The target was a Peptidase A2 domain-containing protein from the Parcubacteria group.

Target sequence: MKYRYTSFFPPDRTLKFIKKSIVSIEVFGPKDSKNFDALVDSGADCSLFNIQVAEVLGIDLSKARPARFTGISGQIDGYRLEKIKIKVDGLNESIKIPVCFIESPTVSLLLGQEGFFDQYRIRFEKDHDTFEITPAKK

Starting antibody Fv, numbered sequentially along each chain: VH: EVQLVQSGAEVKKPGASVKVSCKASGYTFDSASIHWVRQAPGQGLEWIGYIFLFLLIATYRRKFQGRVTMTADTSTSTVYMELSSLRSEDTAVYYCARRIYGRHYLDYWGQGTLVTVSS VL: DVQVTQSPSSLSASVGDRVTITCRSSQSVSSFNGIYNLSWYLHKPGKAPQLLIYEASTRASGVPDRFSGSGSGTDFTLTISSLQPEDFATYYCQQQHILRLTFGQGTKVEIK

Predicted complex (target, then binder):
Amino acid sequence: MKYRYTSFFPPDRTLKFIKKSIVSIEVFGPKDSKNFDALVDSGADCSLFNIQVAEVLGIDLSKARPARFTGISGQIDGYRLEKIKIKVDGLNESIKIPVCFIESPTVSLLLGQEGFFDQYRIRFEKDHDTFEITPAKK
Amino acid sequence: EVQLVQSGAEVKKPGASVKVSCKASGYTFDSASIHWVRQAPGQGLEWIGYIFLFLLIATYRRKFQGRVTMTADTSTSTVYMELSSLRSEDTAVYYCARRIYGRHYLDYWGQGTLVTVSS
Amino acid sequence: DVQVTQSPSSLSASVGDRVTITCRSSQSVSSFNGIYNLSWYLHKPGKAPQLLIYEASTRASGVPDRFSGSGSGTDFTLTISSLQPEDFATYYCQQQHILRLTFGQGTKVEIK
């Protein structure tokens, strides 16, 4: 499935547009599911979701493994669950990936290497304003 | 200098509502959440809940679910806590306190707001 | 539901005494790489609570070094090595689990 890059207009109007590989995904909780925009981020080791996504969907973090990440602002504590069900918009099947839920003022959803890039082949063609997500063949 | 400045004392009758404000200054308002904690006379500190300012989503202690609402006005850097259906046991000093995202403690506190519920 | 119990509920001590307050959780306190989410606060009548210790053992900025924290798992301790007149207050421990906070019932420290 091919997707277009999303133009991001930074608050400083003197900067040019930034293009990001953002895709809509459905995230499933035990009682509800909702669509969120997620950055496909090959530079992230694991998928990082804002912790409020767990609150909104009723995802129980009491069994989550604690994890600590180093960011620009210092260390950020997170809660890791191994099997979060997501469905990428435009693809037929859902997958389960490990997700670290973090408290962040800026991060919404990032799809990282672990799980997501293991199950999908991702082709970035920014010069054509597109990226492609296809199931990985075994 | 980080400051949390709360609205003044209030006297209410049972069944009424109260809305307490907490104006933040001296830091980037959306870099932290605001928690609310109260202390009834002769009692310890009791956590009420918090508001997550990035998504404007509040989480409440189960005891208060259905009676408390937390909101924010980002243009004035102010958080509000409204408690409805007041009872005499809601008489307390109510504090707002800052928790920086990723931290697990309350580093700065407001001066407190006395709410008195009496017939 | 997590229960947090402080001991003692109150104590009387003289200036210069070593004071020890304990905090016990009914469940292991959440930790991140061996760093526990357990904090201590000082609260005087008519004043806002003041953060003393966070992450079980780290002093907050401006807190005198006579205050120290230790412990792990379910058992934590606040120690005041040499009690000063300004240390008359009620002390609270606080744990955090999934961004929800629980306070101990408090320990009132009275200076003789």

None of these binders was made or assayed; structures and outcomes alike were computed.

The first mutant carried heavy F54E, replacing a CDR-H2 ring that rested against target N50, P105 and T106. Its predicted affinity for the target decreased. No reliable pose emerged, but a charged carboxylate was probably a poor substitute for a ring lying on proline. The starting design remained the running best.

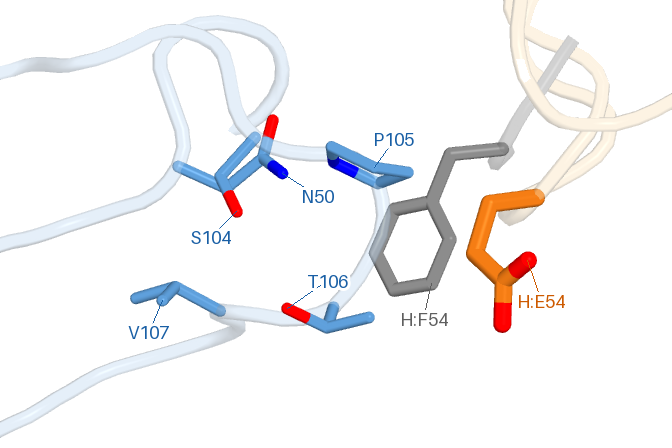
Heavy F54E near target N50, P105 and T106, with the old side chain gray, the new one orange and target residues blue. Throughout, dashed lines are the polar contacts of just the one model drawn; some don't hold up in repeat predictions, and the text doesn't count them.

Heavy G102N added a side chain in CDR-H3, where glycine had hydrogen-bonded to target E103 through its backbone. The predicted result was a large improvement in binding, and this mutant became the running best. Asparagine kept that bond, lay against target I76 and hydrogen-bonded to the backbone of target D77 and E103. Its small amide seemed well suited to these exposed main-chain groups.

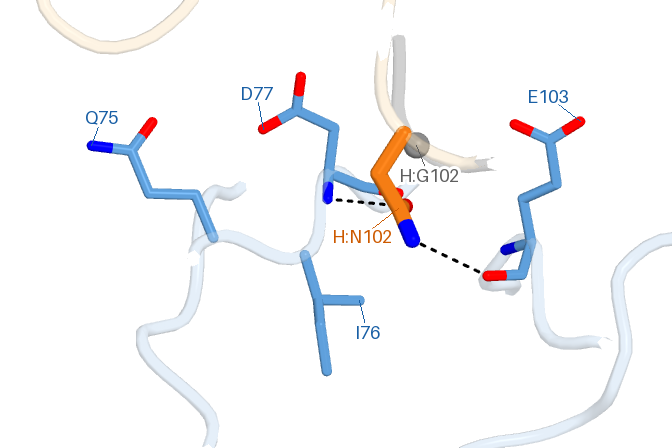
Heavy G102N with target Q75, I76, D77 and E103.

Heavy D30T was tried at a CDR-H1 position that only grazed target P105. Modelled binding held about steady, and the substitution was not kept. Threonine was just as peripheral, which probably explained the indifference. A hydrogen bond appeared between heavy T59 and target E55, without evident benefit.

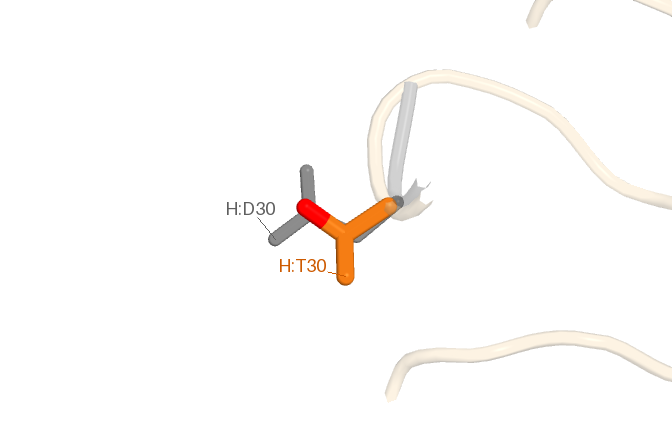
Heavy D30T, with no target residue close enough to be drawn.

Light I98F enlarged a CDR-L3 side chain that sat against target L61. It was expected to leave the binder holding the target less tightly, and was dropped. Phenylalanine reached target S62 and Y79 as well as L61, so the contacts did not explain the loss.

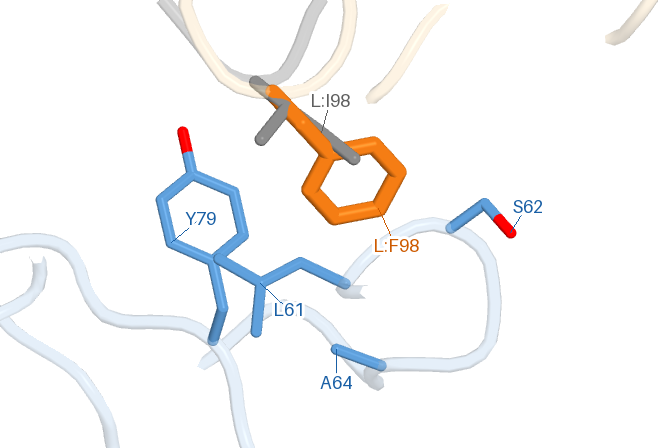
Light I98F with target L61, S62, A64 and Y79.

Light F32R replaced a CDR-L1 ring nestled among target P66, A67, D77 and Y79. Computed affinity decreased relative to the running best. Arginine gave up those contacts and lay against target R68, so both lost packing and repulsion between positive charges may have contributed.

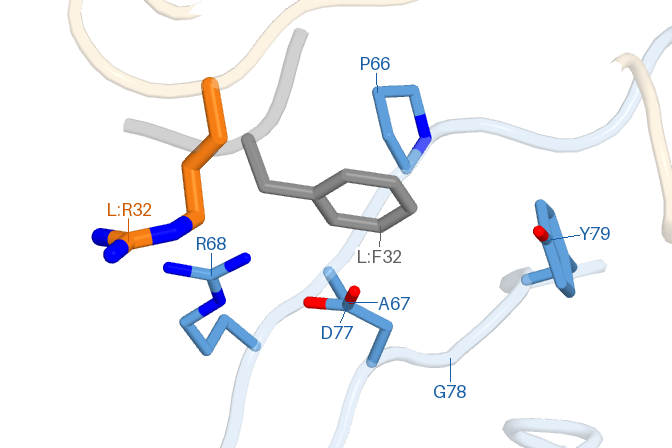
Light F32R with target P66, A67, R68, D77 and Y79.

Heavy N102L exchanged the amide that touched target I76 and bonded to the backbone of target D77 and E103 for a hydrocarbon of similar size. The mutant's predicted affinity decreased sharply. It could not be placed on the target with confidence, but leucine's side chain cannot form hydrogen bonds, which suggested that this site needed polarity as well as a filled space.

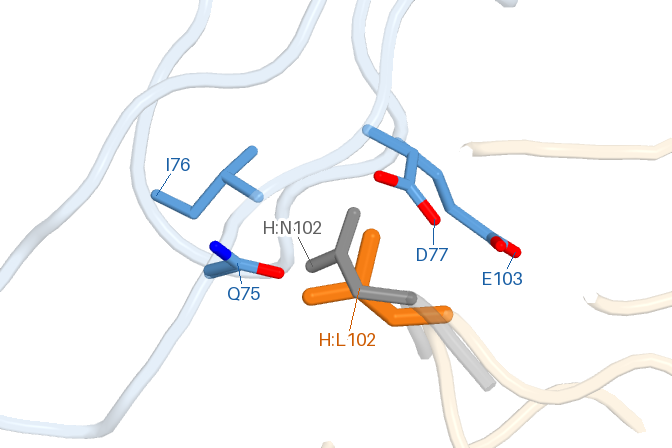
Heavy N102L with target Q75, I76, D77 and E103.

Heavy Y101R altered the neighbouring CDR-H3 residue, whose ring leaned on target E103 and P105. The modelled result was a loss of binding. Arginine touched both residues and target S104 too, but formed no salt bridge with the glutamate, and heavy N102 lost contact with target I76. The flat ring may have been better at covering the proline and steadying the loop.

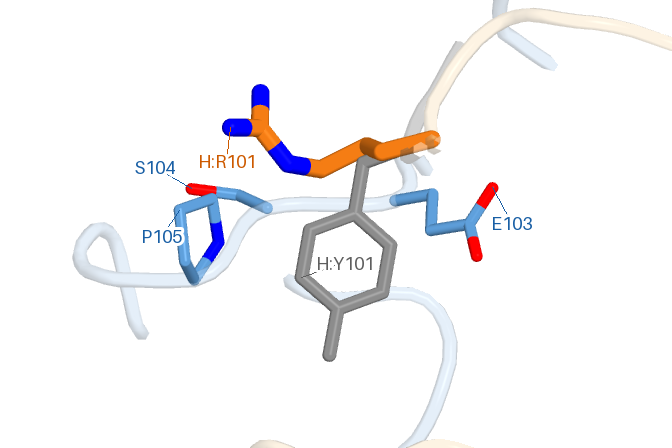
Heavy Y101R with target E103, S104 and P105.

Heavy F54L put a smaller hydrophobic residue in place of the ring on target N50, P105 and T106. Binding dropped, according to the model. Leucine retained only the contact with target P105, suggesting that hydrophobicity was not enough without the ring's breadth.

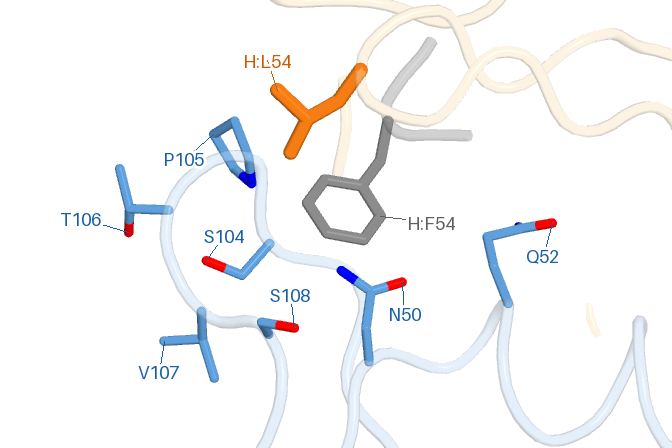
Heavy F54L with target N50, P105, T106 and their neighbours.

The next mutant paired heavy D30R with light N33D. The old heavy residue brushed target P105, and the old light residue, in CDR-L1, lay against target R68. Together the substitutions were predicted to leave the binder holding the target more tightly, and both entered the running best.

Each new residue kept its predecessor's contact, while heavy T59 gained a hydrogen bond to target E55 and the backbone of heavy N102 gained one to target Q75. A negative charge beside target R68 was a plausible benefit, but no salt bridge was seen, and neither substitution was tried alone.

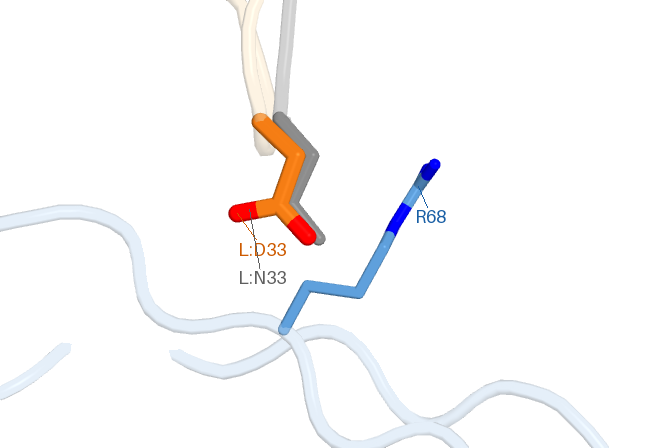
Light N33D with target R68.

Heavy F52G and heavy N102G were then made together. Heavy F52, in CDR-H2, had contacted target I51, Q52 and E103, with a backbone hydrogen bond to Q52; heavy N102 had engaged target Q75, I76, D77 and E103. Predicted affinity fell relative to the running best, and the pair was not kept. The glycines retained only their backbone bonds, to target Q52 and E103 respectively. Given the earlier results at heavy position 102, losing asparagine was a likely cost, though this mutant could not separate the two effects.

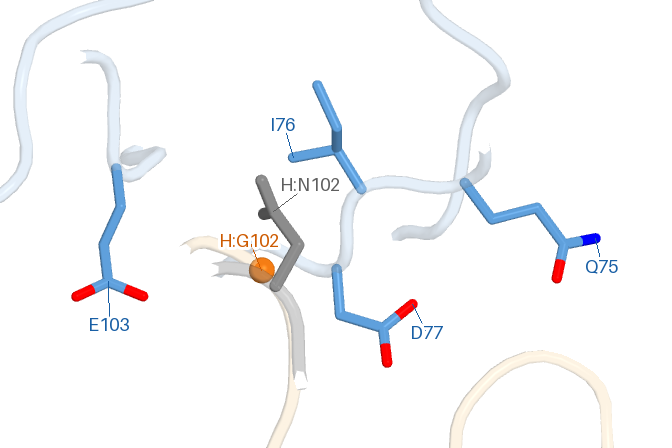
Heavy N102G with target Q75, I76, D77 and E103.

Heavy A58I, at a CDR-H2 position that scarcely reached target E55, was combined with heavy N102W, at the asparagine held by target Q75, I76, D77 and E103. This mutant's computed affinity decreased greatly. No trustworthy pose was obtained. Tryptophan was probably too bulky for the asparagine's niche, although the isoleucine may have contributed.

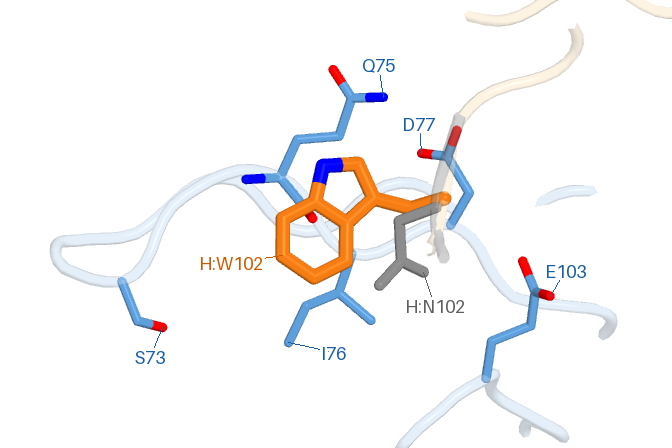
Heavy N102W laid onto the earlier design's pose, with target S73, Q75, I76, D77 and E103.

Light F32K replaced the ring that now touched target P66, A67, R68, D77 and Y79. The result, as predicted, was weaker binding. Lysine merely skimmed target P66, and hydrogen bonds from light Q96 to target Y79 and from heavy N102 to target Q75 disappeared. Like arginine, this flexible cation seemed unable to cover the patch beside target R68.

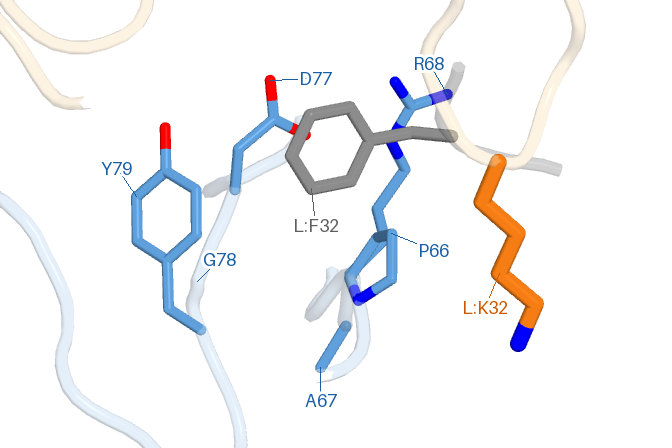
Light F32K with target P66, A67, R68, D77 and Y79.

Heavy F52G was tried alone, removing the ring that lay on target I51, Q52 and E103. Modelled binding rose, and this mutant became the running best. Glycine kept the backbone bond to target Q52, the backbones of heavy F54 and L56 gained bonds to the same residue, and heavy Y50 bonded to target E55. The bonds from heavy N102 to target Q75 and from light Q96 to target Y79 were lost.

Removing the ring probably let CDR-H2 settle around target Q52. The result also pointed to heavy N102G as the cause of the loss in the double-glycine mutant.

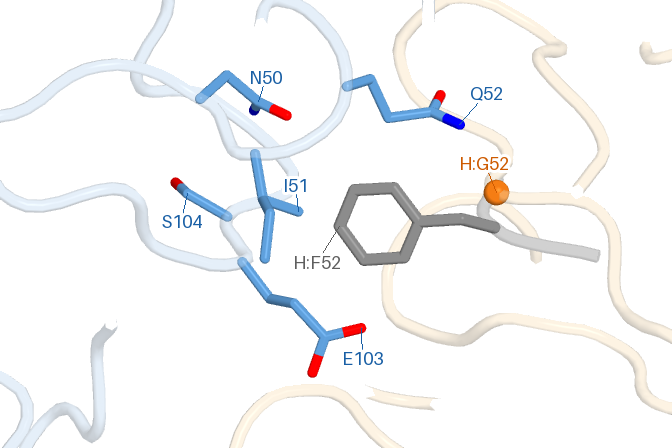
Heavy F52G with target I51, Q52, E103 and their neighbours.

Heavy S33K lengthened a CDR-H1 residue that had only glancing contact with target E103. It was expected to leave the binder less tightly bound, and was not kept. Lysine formed a salt bridge with target E103, while heavy L56 lost its backbone bond to target Q52. The new charge pair may not have repaid the cost of desolvating lysine and disturbing CDR-H2.

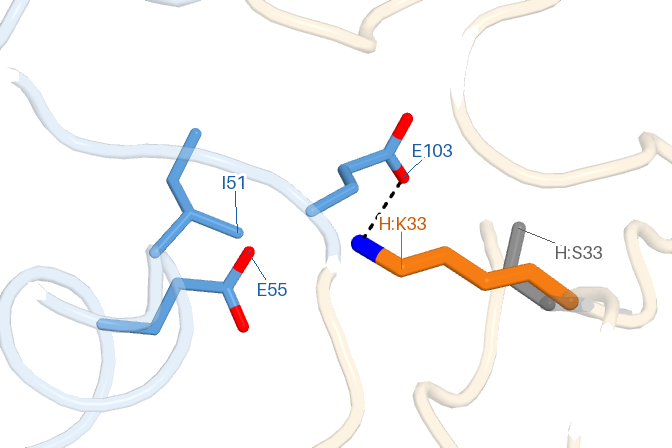
Heavy S33K with target I51, E55 and E103.

Heavy F54Q replaced a residue that by now spanned target N50, P105, T106, V107 and S108 and bonded through its backbone to target Q52. Computed affinity decreased relative to the running best. Glutamine touched only target P105, and heavy I57 lost contact with target E55. As with glutamate and leucine, the likely shortcoming was the lack of a broad aromatic face.

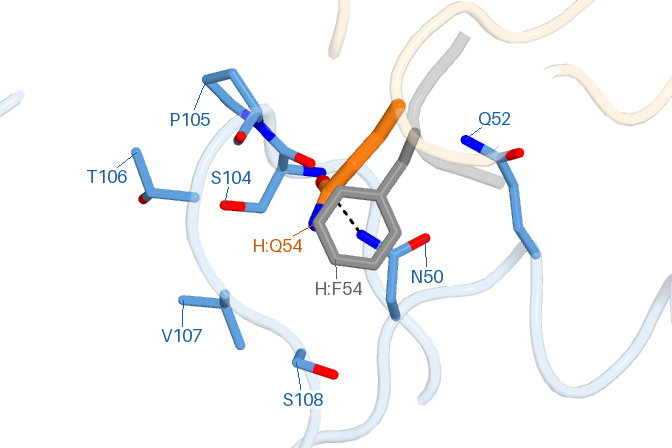
Heavy F54Q with target N50, Q52 and S104 through S108.

Light F32I put a branched aliphatic side chain where the ring met target P66, A67, D77 and Y79. The mutant's predicted affinity decreased steeply. Isoleucine touched target P66, R68 and D77 but missed A67 and Y79. Farther away, heavy Y50 lost its bond to target E55, and heavy F54 lost its hold on target N50 and Q52. New contacts, including a salt bridge from light R100 to target E55, did not compensate. The change of shape may have shifted the whole binder.

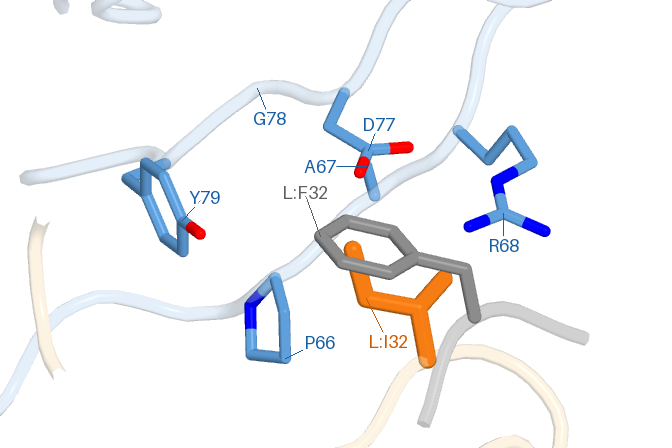
Light F32I with target P66, A67, R68, D77 and Y79.

The best design overall carried heavy D30R, F52G and G102N with light N33D. It had a confidently modelled interface and was predicted to bind far better than the start.

Final sequence: VH: EVQLVQSGAEVKKPGASVKVSCKASGYTFRSASIHWVRQAPGQGLEWIGYIGLFLLIATYRRKFQGRVTMTADTSTSTVYMELSSLRSEDTAVYYCARRIYNRHYLDYWGQGTLVTVSS VL: DVQVTQSPSSLSASVGDRVTITCRSSQSVSSFDGIYNLSWYLHKPGKAPQLLIYEASTRASGVPDRFSGSGSGTDFTLTISSLQPEDFATYYCQQQHILRLTFGQGTKVEIK

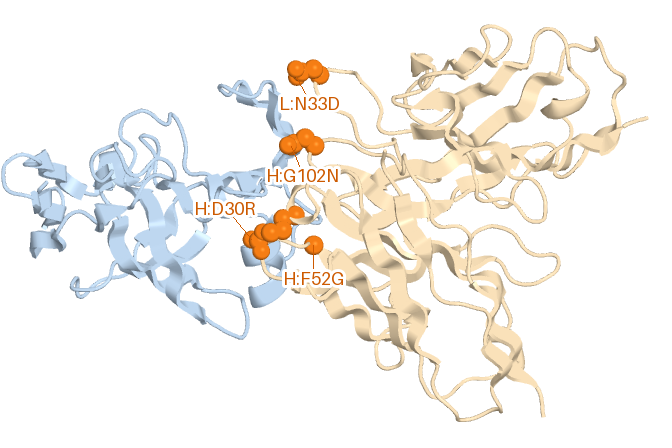
The final complex, with the target pale blue, the binder pale orange and side chains that differ from the start as orange spheres.

The predictions favored aromatic rings over the target's proline-containing patches: heavy F54 and Y101 around target P105, and light F32 between target P66 and Y79. They favored a small amide at heavy 102, bonded to the backbone of target D77, and glycine at heavy 52, with the CDR-H2 backbone gathered around target Q52. Isoleucine was preferred to phenylalanine at light 98, against target L61. Light D33, beside target R68, was supported only in combination with heavy R30. Heavy R99 paired with target E103 in the final model but was never varied.

The changes to avoid, by these predictions, were replacing those three rings with charged, polar or aliphatic side chains, putting glycine or a hydrophobic residue at heavy 102, and adding lysine at heavy 33. Extra contacts, even a salt bridge, did not by themselves mean tighter predicted binding.